A nanobody against a Pseudomonadota toxin, mutation by mutation

The target was a toxin from Pseudomonadota, or possibly one domain of it: MPYTLSKKAEQDLISIFVDGAQQFGEMQARKYHSELKMVFELLAENPLANRERVEFFPPIRIHPHKAHLLVYAADVSQGVYFVRILHQREDWRNTTFLGS

The starting binder was this nanobody: QVQLQESGGGLVQAGGSLRLSCAASGSISSFDQVGWYRQAPGKEREFVATINSEGRLFYADSVKGRFTISRDNAKNTVYLQMNSLKPEDTAVYYCAVALSSDIYYRSDHLYWGQGTQVTVSS

A model of the two together, with the target as the first chain:
């Protein structure tokens, strides 16, 4: 089953690479980028591995990998769709998911 | 300020079809997520279907293959085509929209319609 990235997830991936290259050098950033792509493929092969969080709109799944959270939706017929790739220490509930 | 109005609910026999509509006061092309939830008596509101601005469809397992969500940005309307209806589909159906492209925790930062009753008799 292939995977797809949302436009925001693509931007997240680019930002991770750019920041990684600036902080650790281009070789390390390329290595981490390849690692992330391998994790995307592993999740696409086992889309139900993480529990579904039905408290979100739409329901999503979250997979931690090193410093990041891979936020995705999984559907047997449509495959895995990565919505965001967030930094673990980022307070994503305050910026995106908190409400009244 | 966004206002949503659902229509198309009613009483239908099991196996029948209904088409729900949700008209929005603002342009739905500005919304990243548009979709439907439902709430049966004595149960919590549950996810039914959503379509995002990239055209990605999300369906609850209980409705896959029977329900189809679509949006018509020119008419500023979201549709839910419900086929092969079952008594367990009986609920108030709510239209929901989100203004940003991010994921929302529960119904936080969502705009909801007032709901339309769907009753499926056996």
């Amino acid at each position: 089953m292939p995977y797809t990235l949302s436009k925001k997830a693509e931007q997240d991936l680019i930002s991770i690479f750019v920041d990684g290259a600036q902080q650790f050098g281009e070789m390390q950033a390329r290595k981490y980028h390849s690692e992330l792509k391998m994790v995307f493929e592993l999740l696409a092969e086992n889309p139900l591995a993480n529990r579904e969080r039905v408290e979100f709109f739409p329901p999503i799944r979250i997979h931690p990998h090193k410093a990041h959270l891979l936020v995705y939706a999984a559907d047997v017929s449509q495959g895995v769709y990565f919505v965001r790739i967030l930094h673990q220490r980022e307070d994503w509930r305050n910026t995106t998911f908190l409400g009244s | 300020q966004v206002q949503l109005q659902e229509s198309g609910g009613g009483l239908v026999q099991a196996g029948g079809s209904l088409r729900l509509s949700c008209a929005a006061s603002g342009s739905i092309s500005s919304f990243d997520q548009v979709g439907w939830y439902r709430q049966a008596p004595g149960k919590e509101r549950e996810f039914v279907a959503t379509i995002n601005s990239e055209g990605r469809l999300f369906y609850a397992d209980s409705v896959k293959g029977r329900f189809t969500i679509s949006r018509d940005n020119a008419k500023n309307t979201v549709y839910l085509q419900m086929n092969s209806l079952k008594p367990e589909d009986t609920a108030v159906y709510y239209c929901a929209v989100a203004l940003s492209s991010d994921i929302y925790y529960r119904s936080d930062h969502l705009y909801w319609g007032q709901g339309t009753q769907v009753t499926v008799s056996s």

The site combined a target loop carrying Phe57, Pro58 and Pro59, strands bearing Tyr81, Val83 and Arg84, the helical Lys7 and Lys8, and a tail running from Trp92. At the outset, the binder's framework and all three CDRs gathered around target Phe57, while CDR2 also reached target Tyr81. Numbering is sequential along each chain and follows no antibody scheme.

All structures and binding effects here were computed, and only experiments could confirm them. Each variant was built from and compared with the reference, the best design up to that point.

We began with p.Val34Ile, at a CDR1 valine that had no steady hold on the target. The predicted effect was neutral, and the starting design remained the reference. Isoleucine only grazed target Phe57, so its extra methylene probably buried little surface.

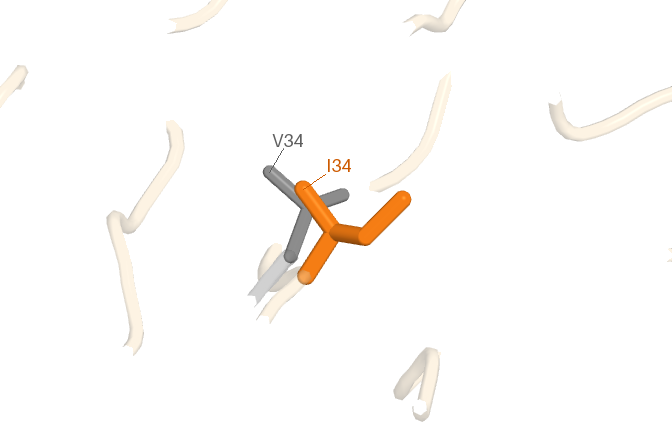
The p.Val34Ile site, with no target residue near enough to draw; close-ups show old side chains in gray, new ones in orange and target residues in blue. In every panel, a dashed line is a polar contact in that particular model; only those that persist from model to model count as bonds in the text.

In p.Gly35Asp/p.Tyr105Phe, the CDR1 glycine had brushed target Phe57 and the CDR3 tyrosine had rested against target Phe97. The pair was predicted to impair binding and was dropped. The complex could not be placed confidently, leaving no new contacts to interpret. A carboxylate beside an aromatic ring could be costly, but the lost tyrosine hydroxyl could not be excluded.

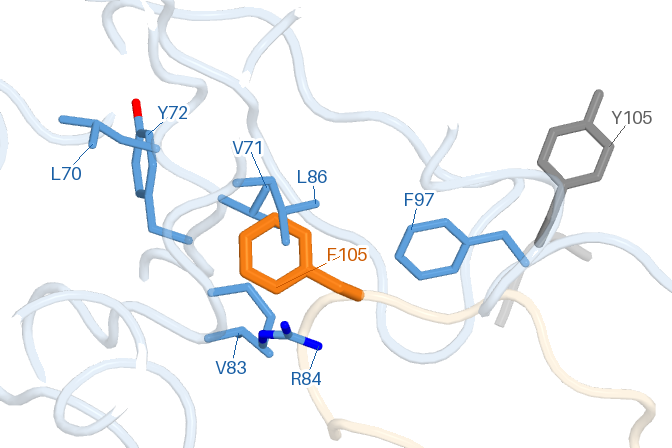
The p.Tyr105Phe mutation, laid onto the earlier pose, with target residues including Val83, Arg84 and Phe97.

Next came p.Asp108Gly, at a CDR3 position without a lasting target contact. Predicted binding was essentially unchanged, so the reference stood. Glycine made no stable contact either, and although binder Arg56 lost its hydrogen bond to target Thr4, neither that bond nor the aspartate seemed essential.

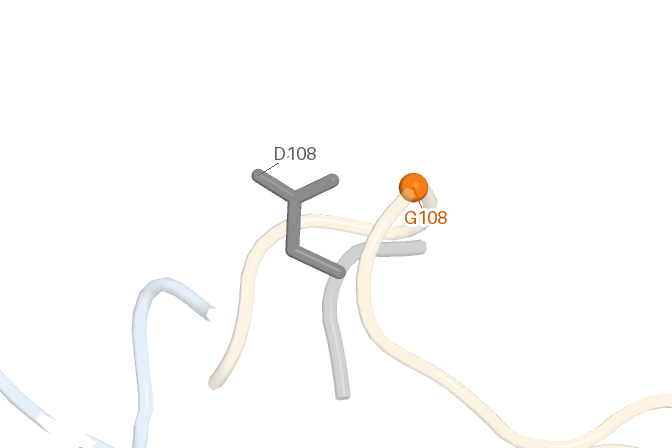
The p.Asp108Gly site, with the old binder laid onto the new pose and no target residue near enough to draw.

The variant p.Arg56His/p.Ser101Arg changed two loops. In CDR2, Arg56 had hydrogen-bonded to target Thr4 and the Gln78 backbone and packed against Gln78 and Tyr81; in CDR3, Ser101 had just reached target Lys8. The predicted effect was positive, and this became the reference. Histidine kept only the Tyr81 contact, while the new arginine lay near the like-charged Lys8, so the mutated residues' contacts did not explain the gain. Nearby packing also changed, with binder Ala98 meeting target Phe57 and binder Tyr105 leaving target Phe97.

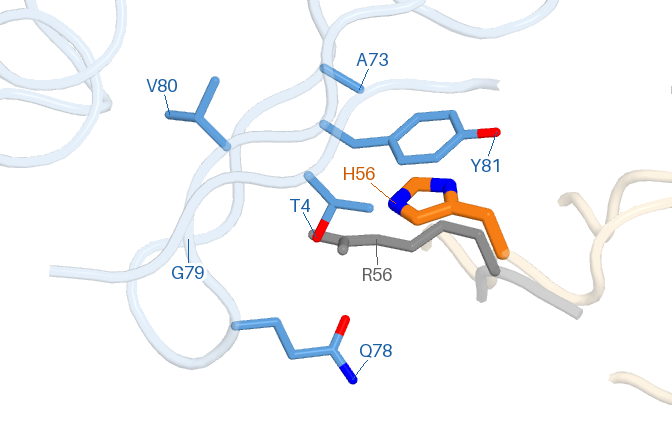
The p.Arg56His mutation with target residues including Thr4, Gln78 and Tyr81.

With p.Asp102Glu/p.Leu110Ser, CDR3 gave up an aspartate then salt-bridged to target Lys8 and a leucine lying against target Phe57. This variant was predicted to impair binding and was set aside. Glutamate touched target Lys8 and Val83 without forming the bridge, and serine scarcely reached Phe57. Either the lost charge pair or the thinner hydrophobic cover could have been responsible.

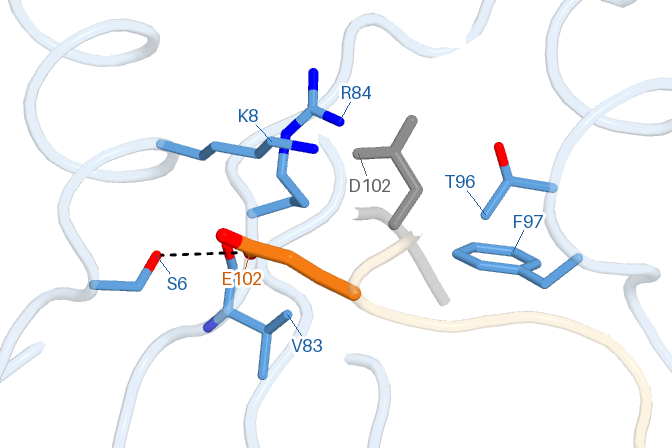
The p.Asp102Glu mutation with target residues including Lys8, Val83 and Arg84.

Then p.His109Asn replaced a CDR3 histidine that had no consistent partner on the target. The predicted effect was negligible, and the mutation was not kept. Asparagine skimmed target Thr95, and binder Tyr105 gained hydrogen bonds to target Lys8 and the Phe57 backbone. These may have been offset by binder Arg106 leaving target Glu55.

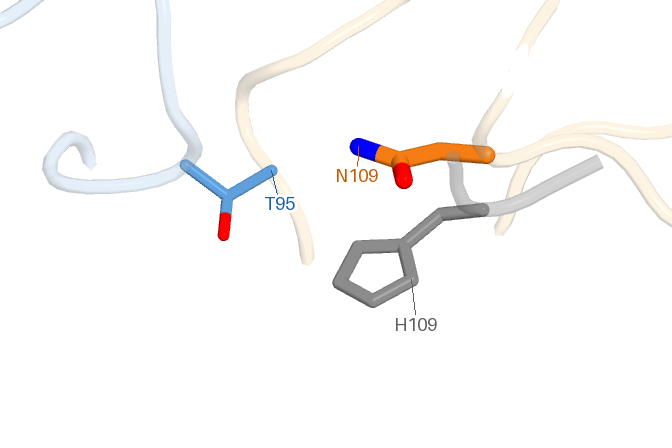
The p.His109Asn mutation beside target Thr95.

The serine removed by p.Ser100Gly, also in CDR3, had likewise made no steady target contact. The mutation was predicted to improve binding and was carried forward. Glycine had no firm contact of its own, but the pose shifted: binder Gln33 and Glu54 gained hydrogen bonds to the backbones of target Phe57 and Lys8, respectively. Glycine permits backbone angles that other residues resist, which may have let the loop settle more comfortably.

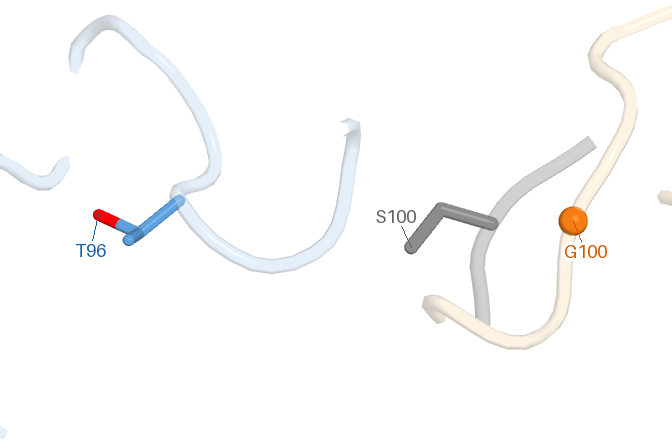
The p.Ser100Gly mutation near target Thr96.

In p.Gln33Ile/p.His56Arg, the CDR1 glutamine had both packed against target Phe57 and hydrogen-bonded to its backbone, while the histidine had leaned on target Tyr81. Here the predicted effect was negative, and the reference stayed. Isoleucine preserved the packing but could not make the side-chain hydrogen bond, and arginine regained target Thr4 while keeping Tyr81. Losing the glutamine's amide or restoring the long arginine might each have hurt.

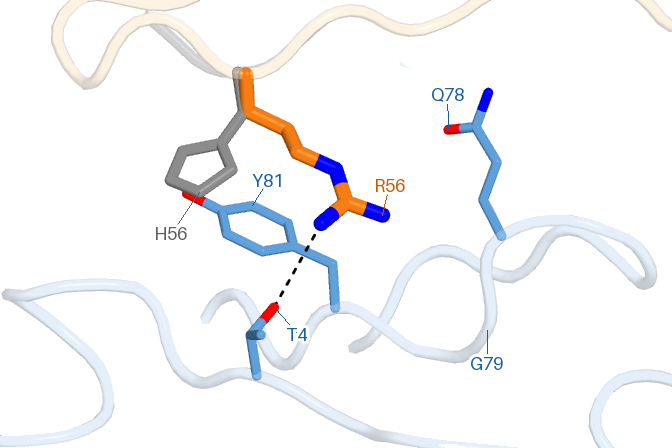
The p.His56Arg mutation with target Thr4, Gln78, Gly79 and Tyr81.

We then came to p.Ile103Gly, removing a CDR3 side chain packed against target Lys8, Val83 and Arg84. Binding was predicted to improve, making this the new reference. Glycine only brushed target Lys8, Pro58 and Val83. Elsewhere, binder Gln33 traded its hydrogen bond for packing against target Pro58, and binder Phe58 reached target Pro59 and Ala74. The branched isoleucine may have crowded the interface or constrained the loop, despite its contacts.

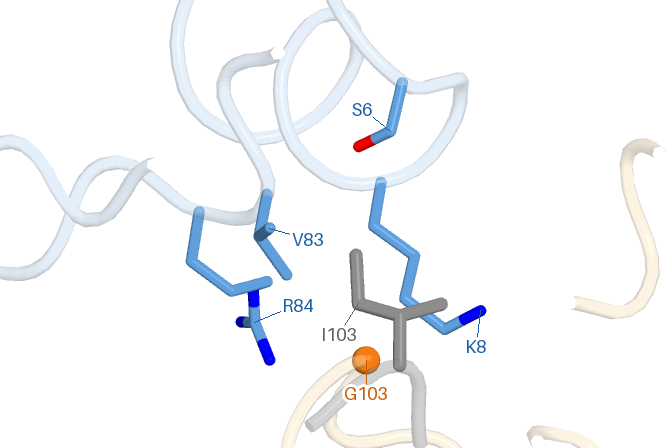
The p.Ile103Gly mutation with target Ser6, Lys8, Val83 and Arg84.

For p.Ala98Thr/p.Tyr105Gly, both in CDR3, the alanine had lightly touched target Phe57, and the tyrosine had made a backbone-to-backbone hydrogen bond with it. The predicted effect was neutral, and neither mutation was retained. Threonine packed against Phe57, and glycine preserved the hydrogen bond. Position 105 apparently worked through its main chain in this pose, although the threonine could have masked a loss.

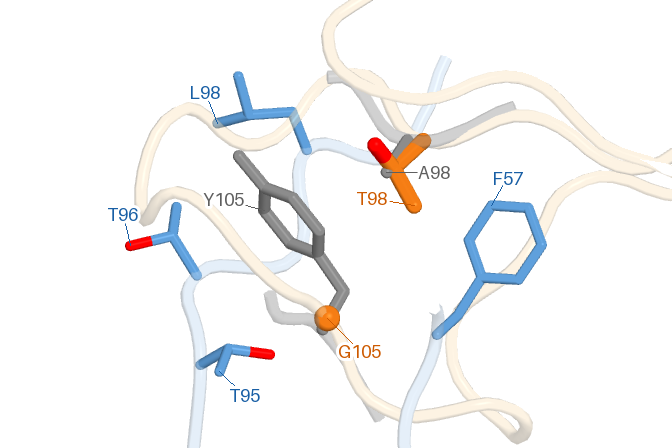
The p.Ala98Thr/p.Tyr105Gly mutations with target Phe57, Thr95, Thr96 and Leu98.

The variant p.Tyr104Thr/p.Tyr105Arg altered that same tyrosine and its neighbor. Binder Tyr104 had nestled among target Phe56, Ile60, Val71, Val83, Arg84 and Thr95, hydrogen-bonding to the Trp92 backbone. The predicted effect was strongly negative, and the variant was discarded. Threonine reached only target Phe56, Ile60 and Phe97, whereas arginine kept the backbone bond to target Phe57 and added packing on Leu98. Since position 105 had tolerated glycine, underfilling the largely hydrophobic Tyr104 pocket was the likelier cause, though it was not tested alone.

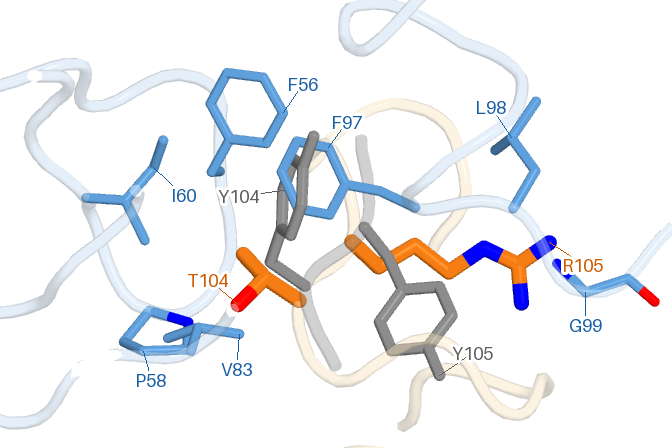
The p.Tyr104Thr/p.Tyr105Arg mutations with target residues including Phe56, Ile60, Val83 and Leu98.

In p.Thr50Ser/p.Leu99Ile, the CDR2 threonine had packed against target Phe57 and Pro58, and the CDR3 leucine had grazed target Leu98 and Gly99. Together they were predicted to improve binding, and both entered the reference. Serine kept only Phe57, binder Phe47 and Phe58 took up contact with target Pro58, and isoleucine packed against Leu98. Removing a methyl group may have made room for those rings, but the closer fit at position 99 could also have helped.

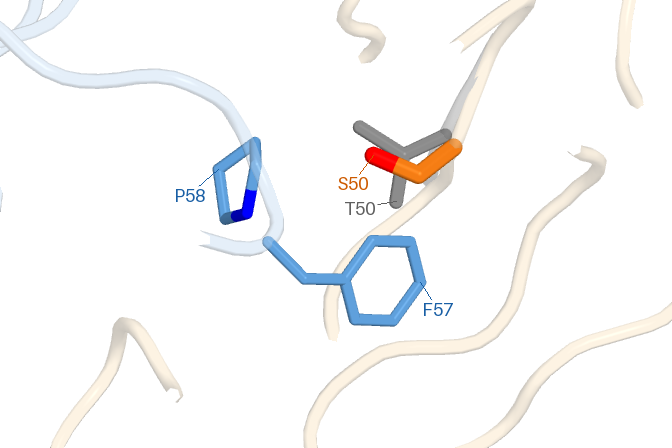
The p.Thr50Ser mutation with target Phe57 and Pro58.

Then p.Ile99Thr replaced the isoleucine resting on target Leu98. No appreciable change in binding was predicted, so isoleucine stayed. Threonine hydrogen-bonded to the Leu98 backbone instead, suggesting that a polar contact could stand in for a hydrophobic one here.

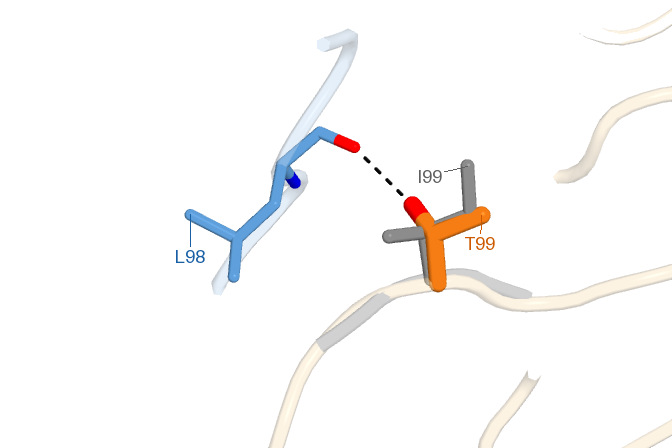
The p.Ile99Thr mutation beside target Leu98.

With p.Ser53Thr/p.Leu110Asp, the CDR2 serine had made glancing contact with target Lys8, and the leucine had covered target Phe57. The predicted effect was negative, leaving the reference in place. Threonine found no steady partner, aspartate still lay against Phe57, and binder Arg106 lost its hydrogen bond to target Asn94. Stripping water from a charge beside that ring was probably costly. This fitted the earlier result with serine at 110, though both variants carried a second mutation.

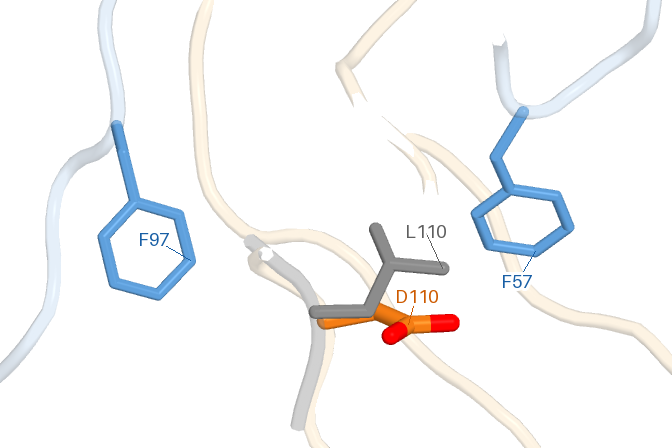
The p.Leu110Asp mutation with target Phe57 and Phe97.

In p.Gln33Pro/p.Gly100Asn, the glutamine had been packing against target Phe57 and Pro58, and the glycine had just touched target Leu98. The combination was predicted to impair binding severely and was not kept. Proline held only Phe57, and asparagine made no stable contact. Binder Asp32 lost its salt bridge to target Lys8, and binder Asp102 its backbone hydrogen bond to target Arg84. Both mutations restricted backbone freedom, so either might have distorted its loop.

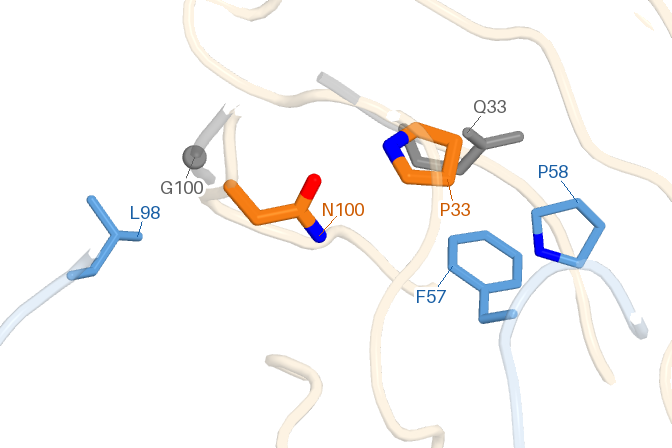
The p.Gln33Pro/p.Gly100Asn mutations with target Phe57, Pro58 and Leu98.

The mutation p.Arg106Ser shortened a CDR3 residue that had packed against target Phe56 and Arg93 and hydrogen-bonded to Asn94 and, through its backbone, Thr95. Predicted binding stayed about level, and the reference was retained. Serine merely skimmed target Glu55, Phe56 and Thr95, and binder Asp102 lost a hydrogen bond to the target Thr96 backbone. The contacts did not explain why these losses cost so little.

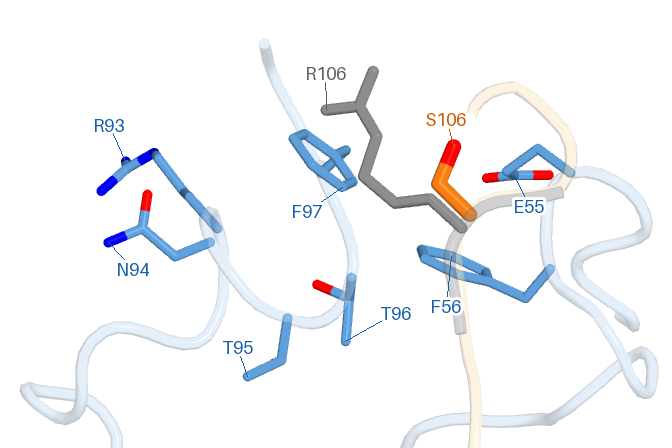
The p.Arg106Ser mutation with target residues including Phe56, Arg93, Asn94 and Thr95.

The best design overall therefore carried p.Thr50Ser/p.Arg56His/p.Leu99Ile/p.Ser100Gly/p.Ser101Arg/p.Ile103Gly. It had a confidently modelled interface and was predicted to bind far better than the start.

Its sequence was: QVQLQESGGGLVQAGGSLRLSCAASGSISSFDQVGWYRQAPGKEREFVASINSEGHLFYADSVKGRFTISRDNAKNTVYLQMNSLKPEDTAVYYCAVAIGRDGYYRSDHLYWGQGTQVTVSS

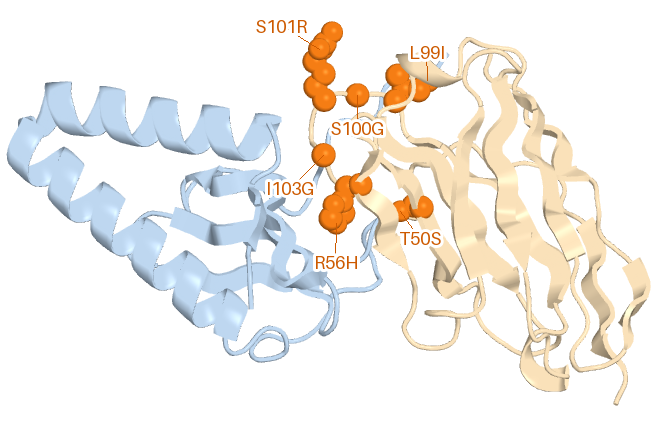
The final complex, with the target in pale blue, the binder in pale orange and side chains that differ from the start as orange spheres.

So what did this target want? The predictions favored an uncharged, largely hydrophobic enclosure for target Phe57 and Pro58, supplied by binder Gln33, Tyr37, Phe47, Ser50, Phe58, Ala98 and Leu110. They also favored a large aromatic residue at binder position 104, with tyrosine filling the pocket by target Phe56, Ile60 and Val83 and bonding to the Trp92 backbone. Around these anchors, binder Asn52, Glu54 and His56 engaged target Tyr81, binder Asp102 hydrogen-bonded to target Arg84 and Thr96, and binder Asp32 and Lys64 paired with target Lys8 and Asp75, respectively.

The clearest preference was for glycine at binder positions 100 and 103, each predicted to help as a single mutation. Positions 34, 99, 106, 108 and 109 tolerated the substitutions tried. On the weaker evidence of paired mutations, the predictions argued against shrinking Tyr104, replacing Gln33 with isoleucine or proline, making position 110 polar, or putting a charge at position 35 beside target Phe57.